# Designing a minibinder for an XkdN-like protein

This site on an XkdN-like protein from Eubacteriales mixes oily side chains with charges of both signs. A binder must cover the nonpolar surface without stranding those charges away from water. All structures and outcomes here come from computation, not experiment.

Target sequence: MSSLQEILNLNVVDNITHYVEISNRLKDKNGDNLKFKIRPISFEELNRLKRKSTFIDKNGQAIIDEGKLNTLCIIESTLEPSFKDIKSMEKLNTNTPEQYLNKVLLAGEIERLIKEILIISGFMESIDELVCDIKN

Starting binder, 79 residues: SRILTKTEIDKLSFYAMMGGSPRAKAIRETNKEIQKAFSEMVRIQFALDDDPDDDDEELNEKFKKAFKRYIELIEEAKQ

In silico complex, binder last:
Amino acid sequence: MSSLQEILNLNVVDNITHYVEISNRLKDKNGDNLKFKIRPISFEELNRLKRKSTFIDKNGQAIIDEGKLNTLCIIESTLEPSFKDIKSMEKLNTNTPEQYLNKVLLAGEIERLIKEILIISGFMESIDELVCDIKN
Amino acid sequence: SRILTKTEIDKLSFYAMMGGSPRAKAIRETNKEIQKAFSEMVRIQFALDDDPDDDDEELNEKFKKAFKRYIELIEEAKQ
Repeated sequence: MSSLQEILNLNVVDNITHYVEISNRLKDKNGDNLKFKIRPISFEELNRLKRKSTFIDKNGQAIIDEGKLNTLCIIESTLEPSFKDIKSMEKLNTNTPEQYLNKVLLAGEIERLIKEILIISGFMESIDELVCDIKN
Repeated sequence: SRILTKTEIDKLSFYAMMGGSPRAKAIRETNKEIQKAFSEMVRIQFALDDDPDDDDEELNEKFKKAFKRYIELIEEAKQ
């Protein structure tokens, strides 16, 4: 196996995780802001979640449930804390990770967490330049 | 104007959907013309994603026009 191939094998995207702070109200045991452990999400994964969150209404108009999309992205990309923990969901009388997430995070915290996920996934690279190119 | 790659189309679609400010999302939720422009852009993205011809100039151009229309409406509404 070539050294270049070995380097690629050691740097698989799925092994990349980040710790982010998205809330000033959520504190750890030491009083520091809670750090969320997140992983990158691929365009393939995001497109799958987008299709799950979109339906075509009777007039042929695509309707995106953005709250559902944001929730699905966070659930899939957040490793710690887990929004899929069954005991935690039962403790708050919730039946789905979506219900649990919306009970434990404020809307602004969800927005910040989604933004951090997109950043570490590389979606924000050169986006301003691309947007400018299209507008002109 | 050039043909956008699938990755570039995905980036623009997610910028419109998730990369905007909370104000842009609120404006979109209360403005039916903006909702229609957004919906048109999404429909074209899905058509491009399902299209085996990754060089479809017509669909690519329709996507760029729909994205541009959406951004113009958002910027106008912020004023």

Each variant makes substitutions in the best design so far and is compared with it.

## M17I and D49E

Binder Met17, in helix 1, rests against target Ile64 and Leu69; binder Asp49, in helix 3, pairs with target Arg51. Is predicted binding weaker or stronger with M17I and D49E?

Result: Stronger, and both are kept. Ile17 touches target Lys50 and Ile64, while Glu49 retains the salt bridge and hydrogen-bonds to target Asn47. Glutamate's reach may help, but neither substitution is tested alone.

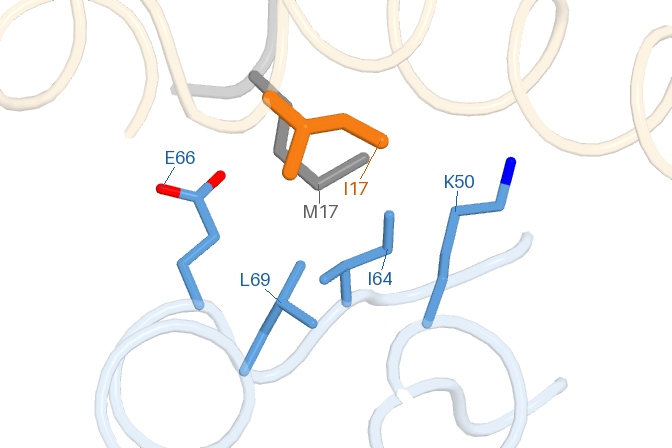
M17I (old side chain gray, new orange), with target Lys50, Ile64, Glu66 and Leu69 in blue. Each close-up shows one of several predicted models, with close polar atoms joined by dashes; the text follows the consensus of the predictions, so the two can differ.

## K6I and M18R

In helix 1, binder Lys6 grazes target Asn47, and binder Met18 contacts target Leu69, Ile114 and Leu118. Do K6I and M18R help or harm?

Result: They harm predicted binding. Ile6 remains peripheral, and Arg18 finds polar partners in target Glu66, Asn70 and Glu111. These may not repay the lost nonpolar packing.

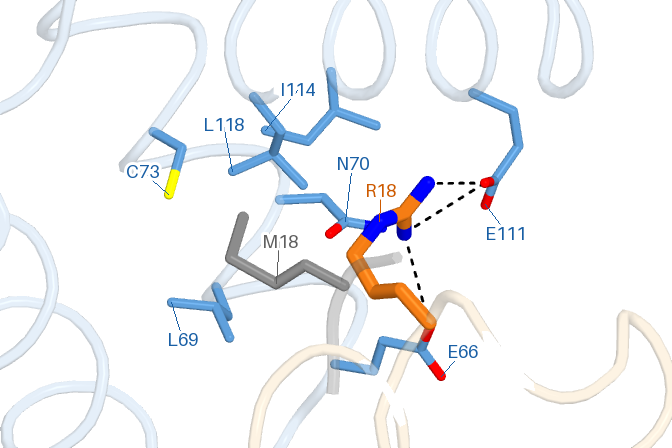
M18R with target Glu66, Leu69, Asn70, Glu111, Ile114 and Leu118.

## L12F and E49Y

Binder Leu12, in helix 1, nestles against target Leu130, Val131 and Ile134; binder Glu49 engages target Asn47 and Arg51. Do L12F and E49Y impair binding?

Result: Yes, predicted binding falls sharply, with no reliable placement of the binder. Crowding by the rings, the lost charge, or both could be responsible.

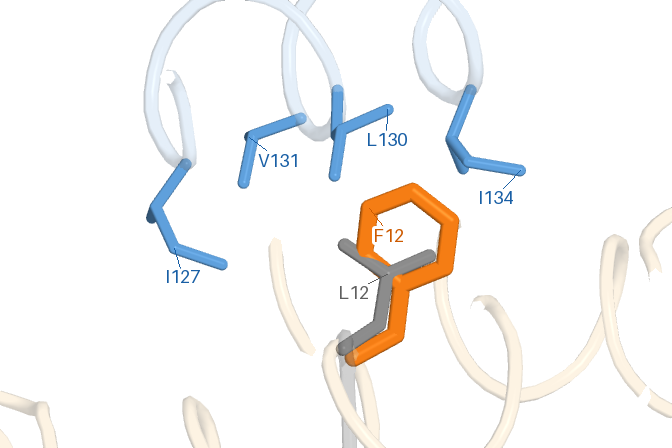
L12F with target Ile127, Leu130, Val131 and Ile134.

## D10K

Binder Asp10, in helix 1, lies against target Phe43. Which way would binding move with D10K?

Result: Downward, the prediction says. Lys10 pairs with target Glu44, but binder Lys11 loses its hydrogen bond to the target backbone. The new salt bridge may not offset the disturbance nearby.

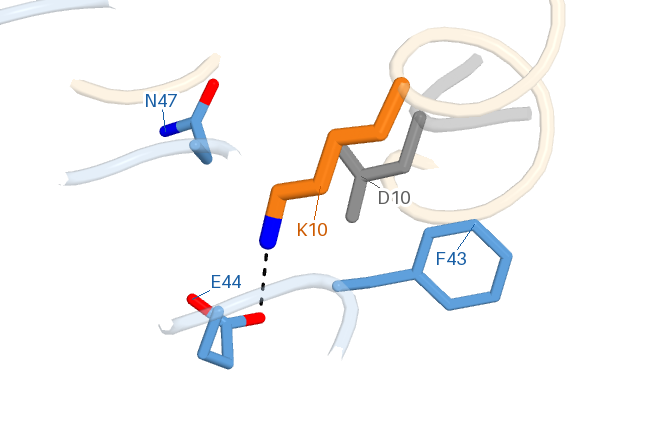
D10K with target Phe43, Glu44 and Asn47.

## I17P

Binder Ile17 touches target Lys50 and Ile64. Is binding weaker or stronger with I17P?

Result: Far weaker as modelled, and the bound arrangement is uncertain. Proline lacks a backbone amide hydrogen and probably distorts helix 1.

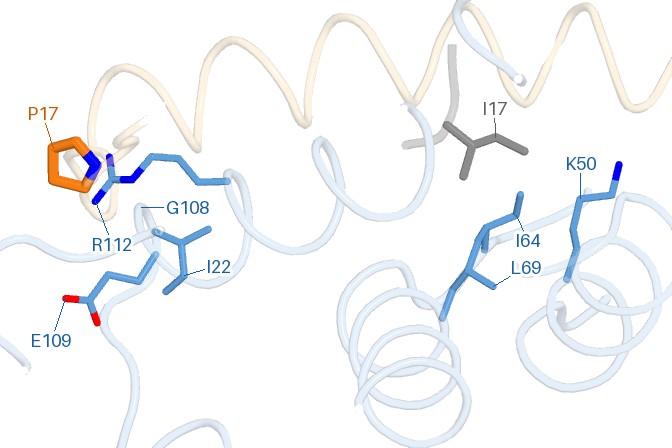
I17P laid onto the earlier design's pose, with target residues including Lys50, Ile64 and Leu69.

## F46Y

Binder Phe46, in helix 3, leans on target Lys50, Arg51 and Thr54. Does F46Y help or harm predicted binding?

Result: Neither, really, so phenylalanine stays. Tyr46 hydrogen-bonds to target Thr54, while neighbouring contacts with target Gly60 and Ala62 disappear, perhaps cancelling the gain.

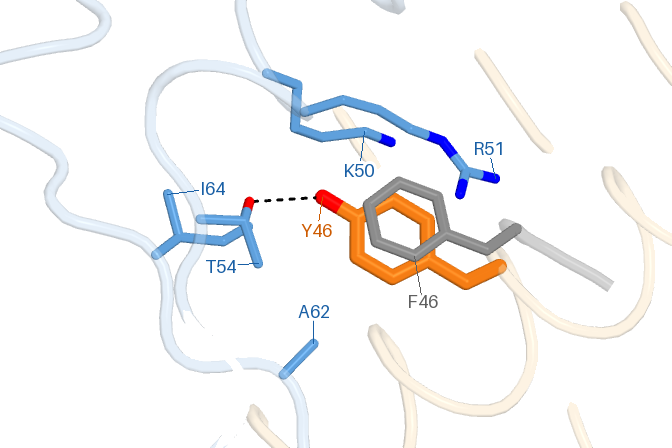
F46Y with target Lys50, Arg51, Thr54 and Ala62.

## K11G

Binder Lys11, in helix 1, contacts target Phe43 and hydrogen-bonds to the backbone of target Glu125. Does K11G impair binding?

Result: Yes, the predicted loss is large, and no dependable complex emerges. Glycine removes the side chain and probably loosens the helix too.

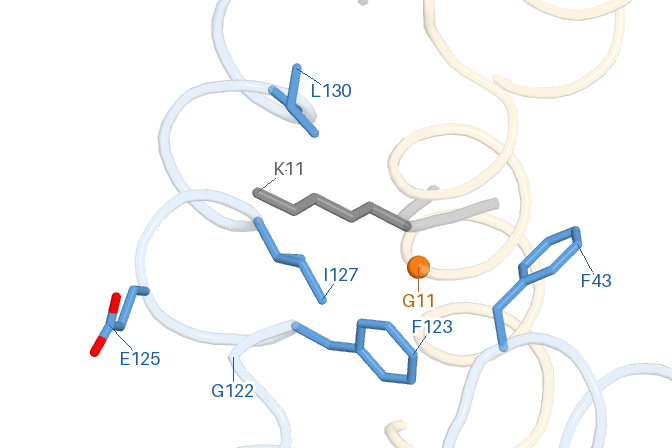
K11G with target Phe43, Phe123, Glu125 and Leu130.

## F67H

Binder Phe67, in helix 4, covers target Val131 and Ile134. Where would F67H take binding?

Result: Steeply downward in the model, leaving the binder's position unresolved. Smaller, more polar histidine is probably a poor cover for this oily patch.

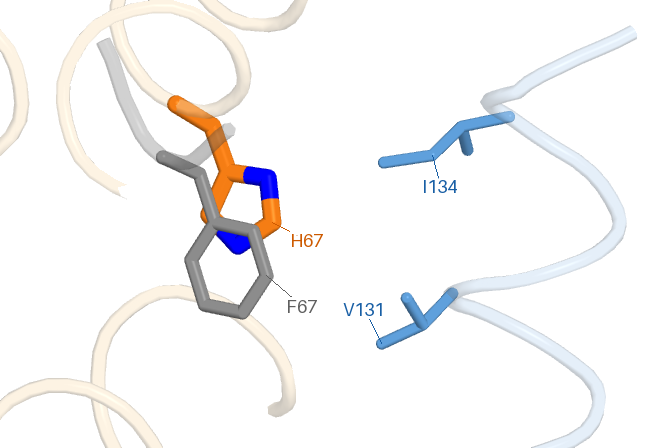
F67H with target Val131 and Ile134.

## L12S

Binder Leu12 meets target Leu130, Val131 and Ile134. Is predicted binding weaker or stronger with L12S?

Result: Weaker. Ser12 only skims target Leu130 and Ile134, and binder Lys64 loses contact with the latter. New polar contacts elsewhere apparently cannot replace that packing.

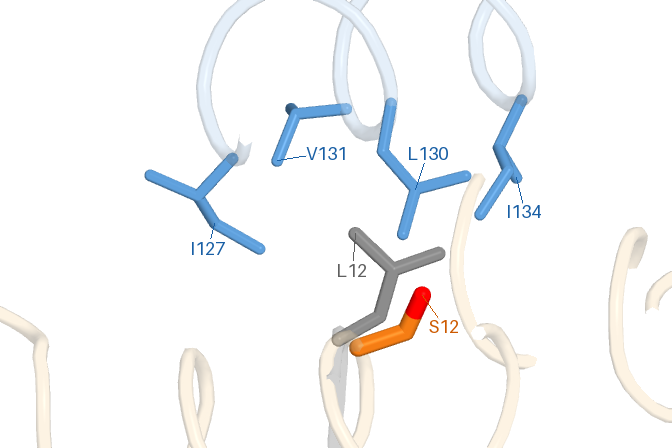
L12S with target Ile127, Leu130, Val131 and Ile134.

## F38L

Binder Phe38, in helix 3, sits against target Ile64. Does F38L help or harm?

Result: Predicted binding hardly changes, and phenylalanine stays. Leu38 scarcely reaches target Ile64, but new contacts, including a salt bridge from binder Arg2 to target Asp133, may compensate.

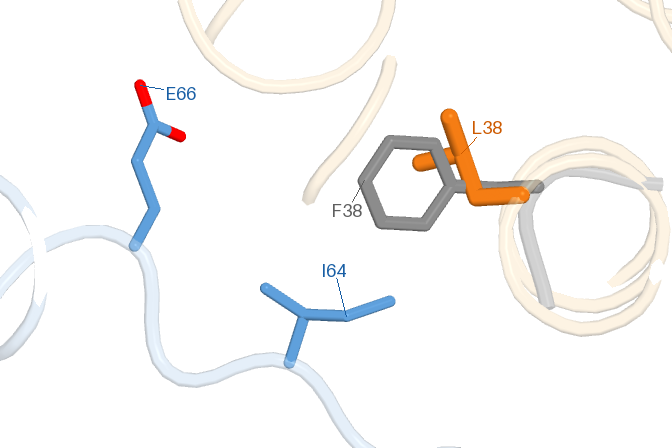
F38L with target Ile64 and Glu66.

## F46L

Binder Phe46 contacts target Lys50, Arg51 and Thr54. Does F46L impair binding?

Result: No, predicted binding improves, and F46L is kept. Leu46 retains packing and a backbone hydrogen bond with target Arg51, while binder Glu49 gains a salt bridge to target Lys50. The smaller side chain may let these charges approach.

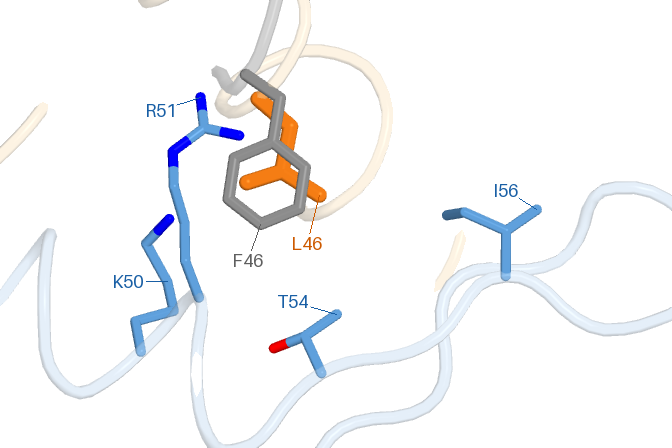
F46L with target Lys50, Arg51, Thr54 and Ile56.

## D10M and D50E

Binder Asp10 touches target Phe43 and hydrogen-bonds to target Asn47; binder Asp50, in helix 3, pairs with target Arg51. Which way would D10M and D50E move binding?

Result: Downward, as computed. Met10 keeps the packing without the hydrogen bond, and Glu50 loses the salt bridge despite its unchanged charge. Either loss could matter.

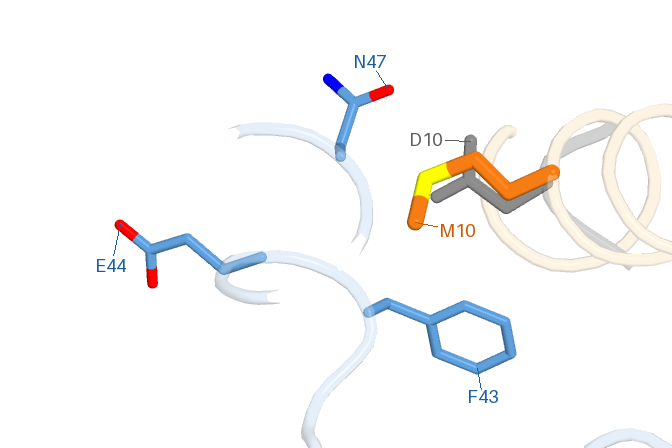
D10M with target Phe43, Glu44 and Asn47.

## L4Q and S39Y

Binder Leu4, in a loop, touches target Ile134; binder Ser39, in helix 3, hydrogen-bonds to the backbone of target Ala62. Is binding weaker or stronger with L4Q and S39Y?

Result: It is predicted to be much weaker, with no trustworthy bound structure. Glutamine may suit the oily contact poorly, or tyrosine may not fit so near the target backbone.

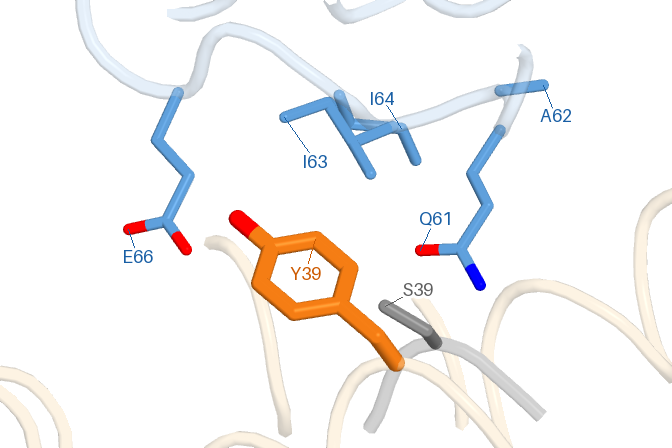
S39Y with target Gln61, Ala62, Ile63 and Ile64.

## L46W

Binder Leu46 rests on target Arg51. Does L46W help or harm?

Result: It harms modelled binding. Trp46 additionally reaches target Thr54 and Ile56, but binder Glu49 loses its polar links to target Asn47 and Lys50. Bulk here seems to cost a neighbour its interactions.

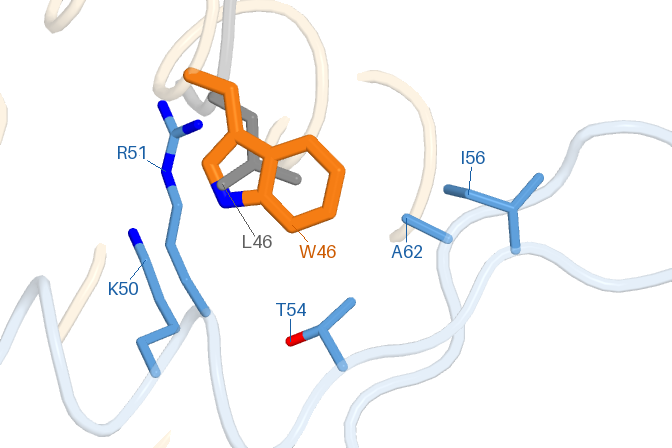
L46W with target Lys50, Arg51, Thr54 and Ile56.

## L12Y

Binder Leu12 spans target Leu130, Val131 and Ile134. Does L12Y impair predicted binding?

Result: Yes. Tyr12 holds only target Leu130, and binder Lys11 loses its hydrogen bond to target Glu125. Since serine also fares worse, the patch seems to favor a medium-sized nonpolar residue.

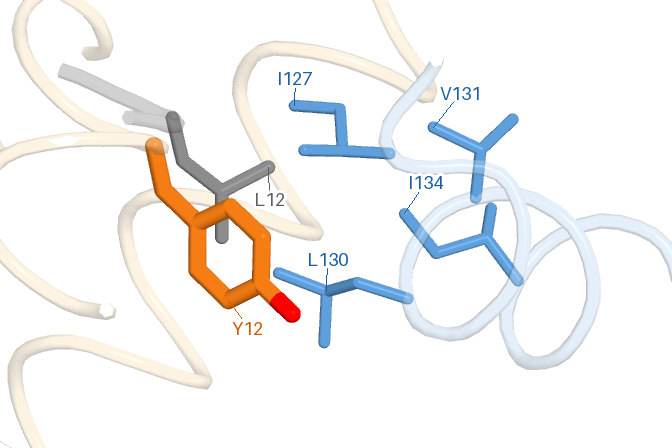
L12Y with target Ile127, Leu130, Val131 and Ile134.

## R43M

Binder Arg43, in helix 3, brushes target Gly60 and Ala62. Where would R43M move predicted binding?

Result: Probably nowhere, so arginine stays. Met43 settles against target Ala62, apparently too modest a contact to matter.

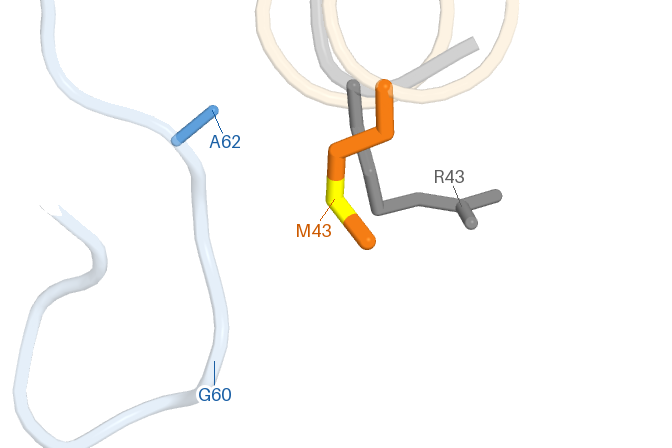
R43M with target Gly60 and Ala62.

## G20M

Binder Gly20, in a loop, makes glancing contact with target Lys115. Is predicted binding weaker or stronger with G20M?

Result: Stronger, and G20M is kept. Met20 has no lasting target partner, so the contacts do not explain the gain.

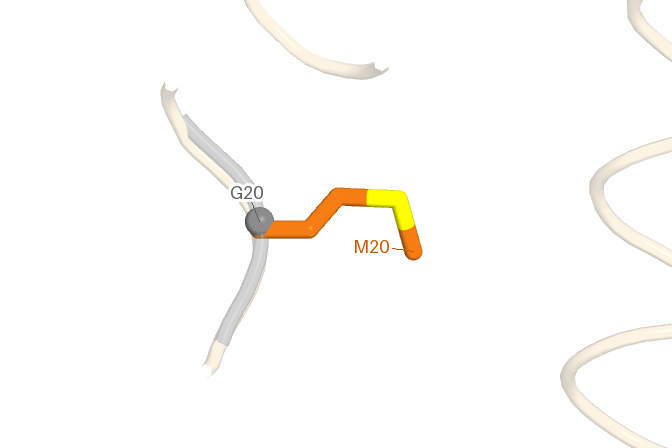
G20M, with no target residue near enough to draw.

## K32P and Q45S

In helix 3, binder Lys32 has no consistent target contact, and binder Gln45 hydrogen-bonds to target Lys50. Do K32P and Q45S help or harm?

Result: They help predicted binding, and both are kept. Ser45 preserves the hydrogen bond, Pro32 gains no partner, and some packing elsewhere disappears. The contacts neither explain the gain nor single out a substitution.

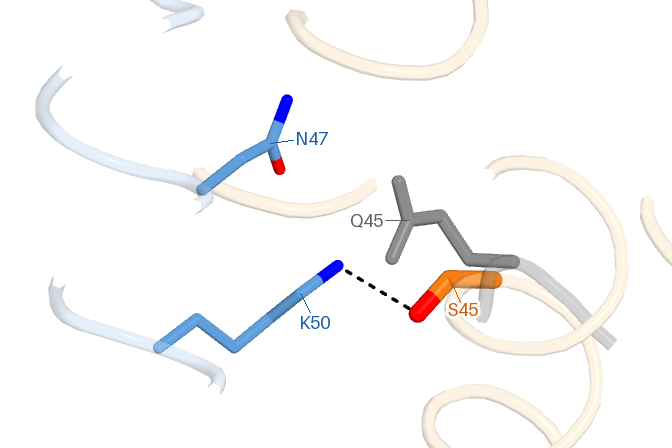
Q45S with target Asn47 and Lys50.

## L46P and E49D

Binder Leu46 now only grazes target Lys50, Arg51, Thr54 and Ala62; binder Glu49 forms salt bridges with the first two. Which way would L46P and E49D move binding?

Result: Far downward in the prediction. Neither new residue holds a target contact, and binder Leu12 loses target Val131 and Ile134. Proline may distort helix 3 and aspartate may fall short, but their effects cannot be separated.

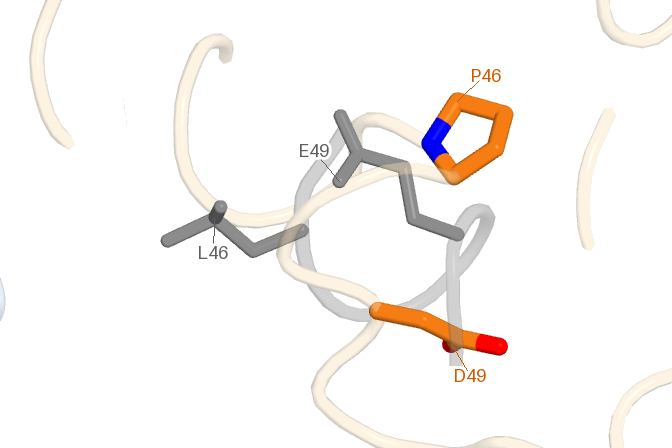
L46P and E49D, with the old binder laid onto the new pose and no target residue near enough to draw.

## The final design

The best design carries M17I, G20M, K32P, Q45S, F46L and D49E. It is predicted to bind far better than the start, with a confidently modelled interface.

Final sequence: SRILTKTEIDKLSFYAIMGMSPRAKAIRETNPEIQKAFSEMVRISLALEDDPDDDDEELNEKFKKAFKRYIELIEEAKQ

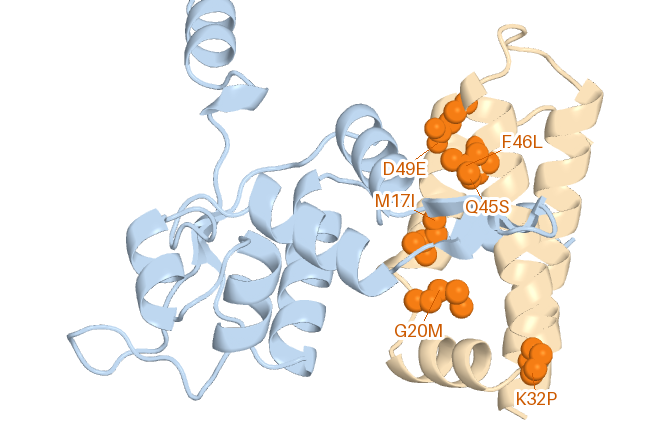
The final complex, with the target pale blue, the binder pale orange and substituted side chains as orange spheres.

## What this target wants

The predictions favor nonpolar cover for target Leu130, Val131 and Ile134, supplied by binder Leu12 and Phe67. Binder Phe14, Tyr15, Ile17 and Met18 extend the packing, while binder Asp10 and Lys11 combine contact with target Phe43 and nearby hydrogen bonds.

Around target Lys50 and Arg51, they favor acids of suitable reach, binder Glu49 and Asp50, with a hydrogen-bonding side chain at binder position 45 and leucine in preference to an aromatic ring at 46.

They disfavor serine or tyrosine at binder position 12, histidine at 67, lysine at 10, and helix breakers within the contacting stretches of helices. An added contact is best judged together with what its neighbours lose.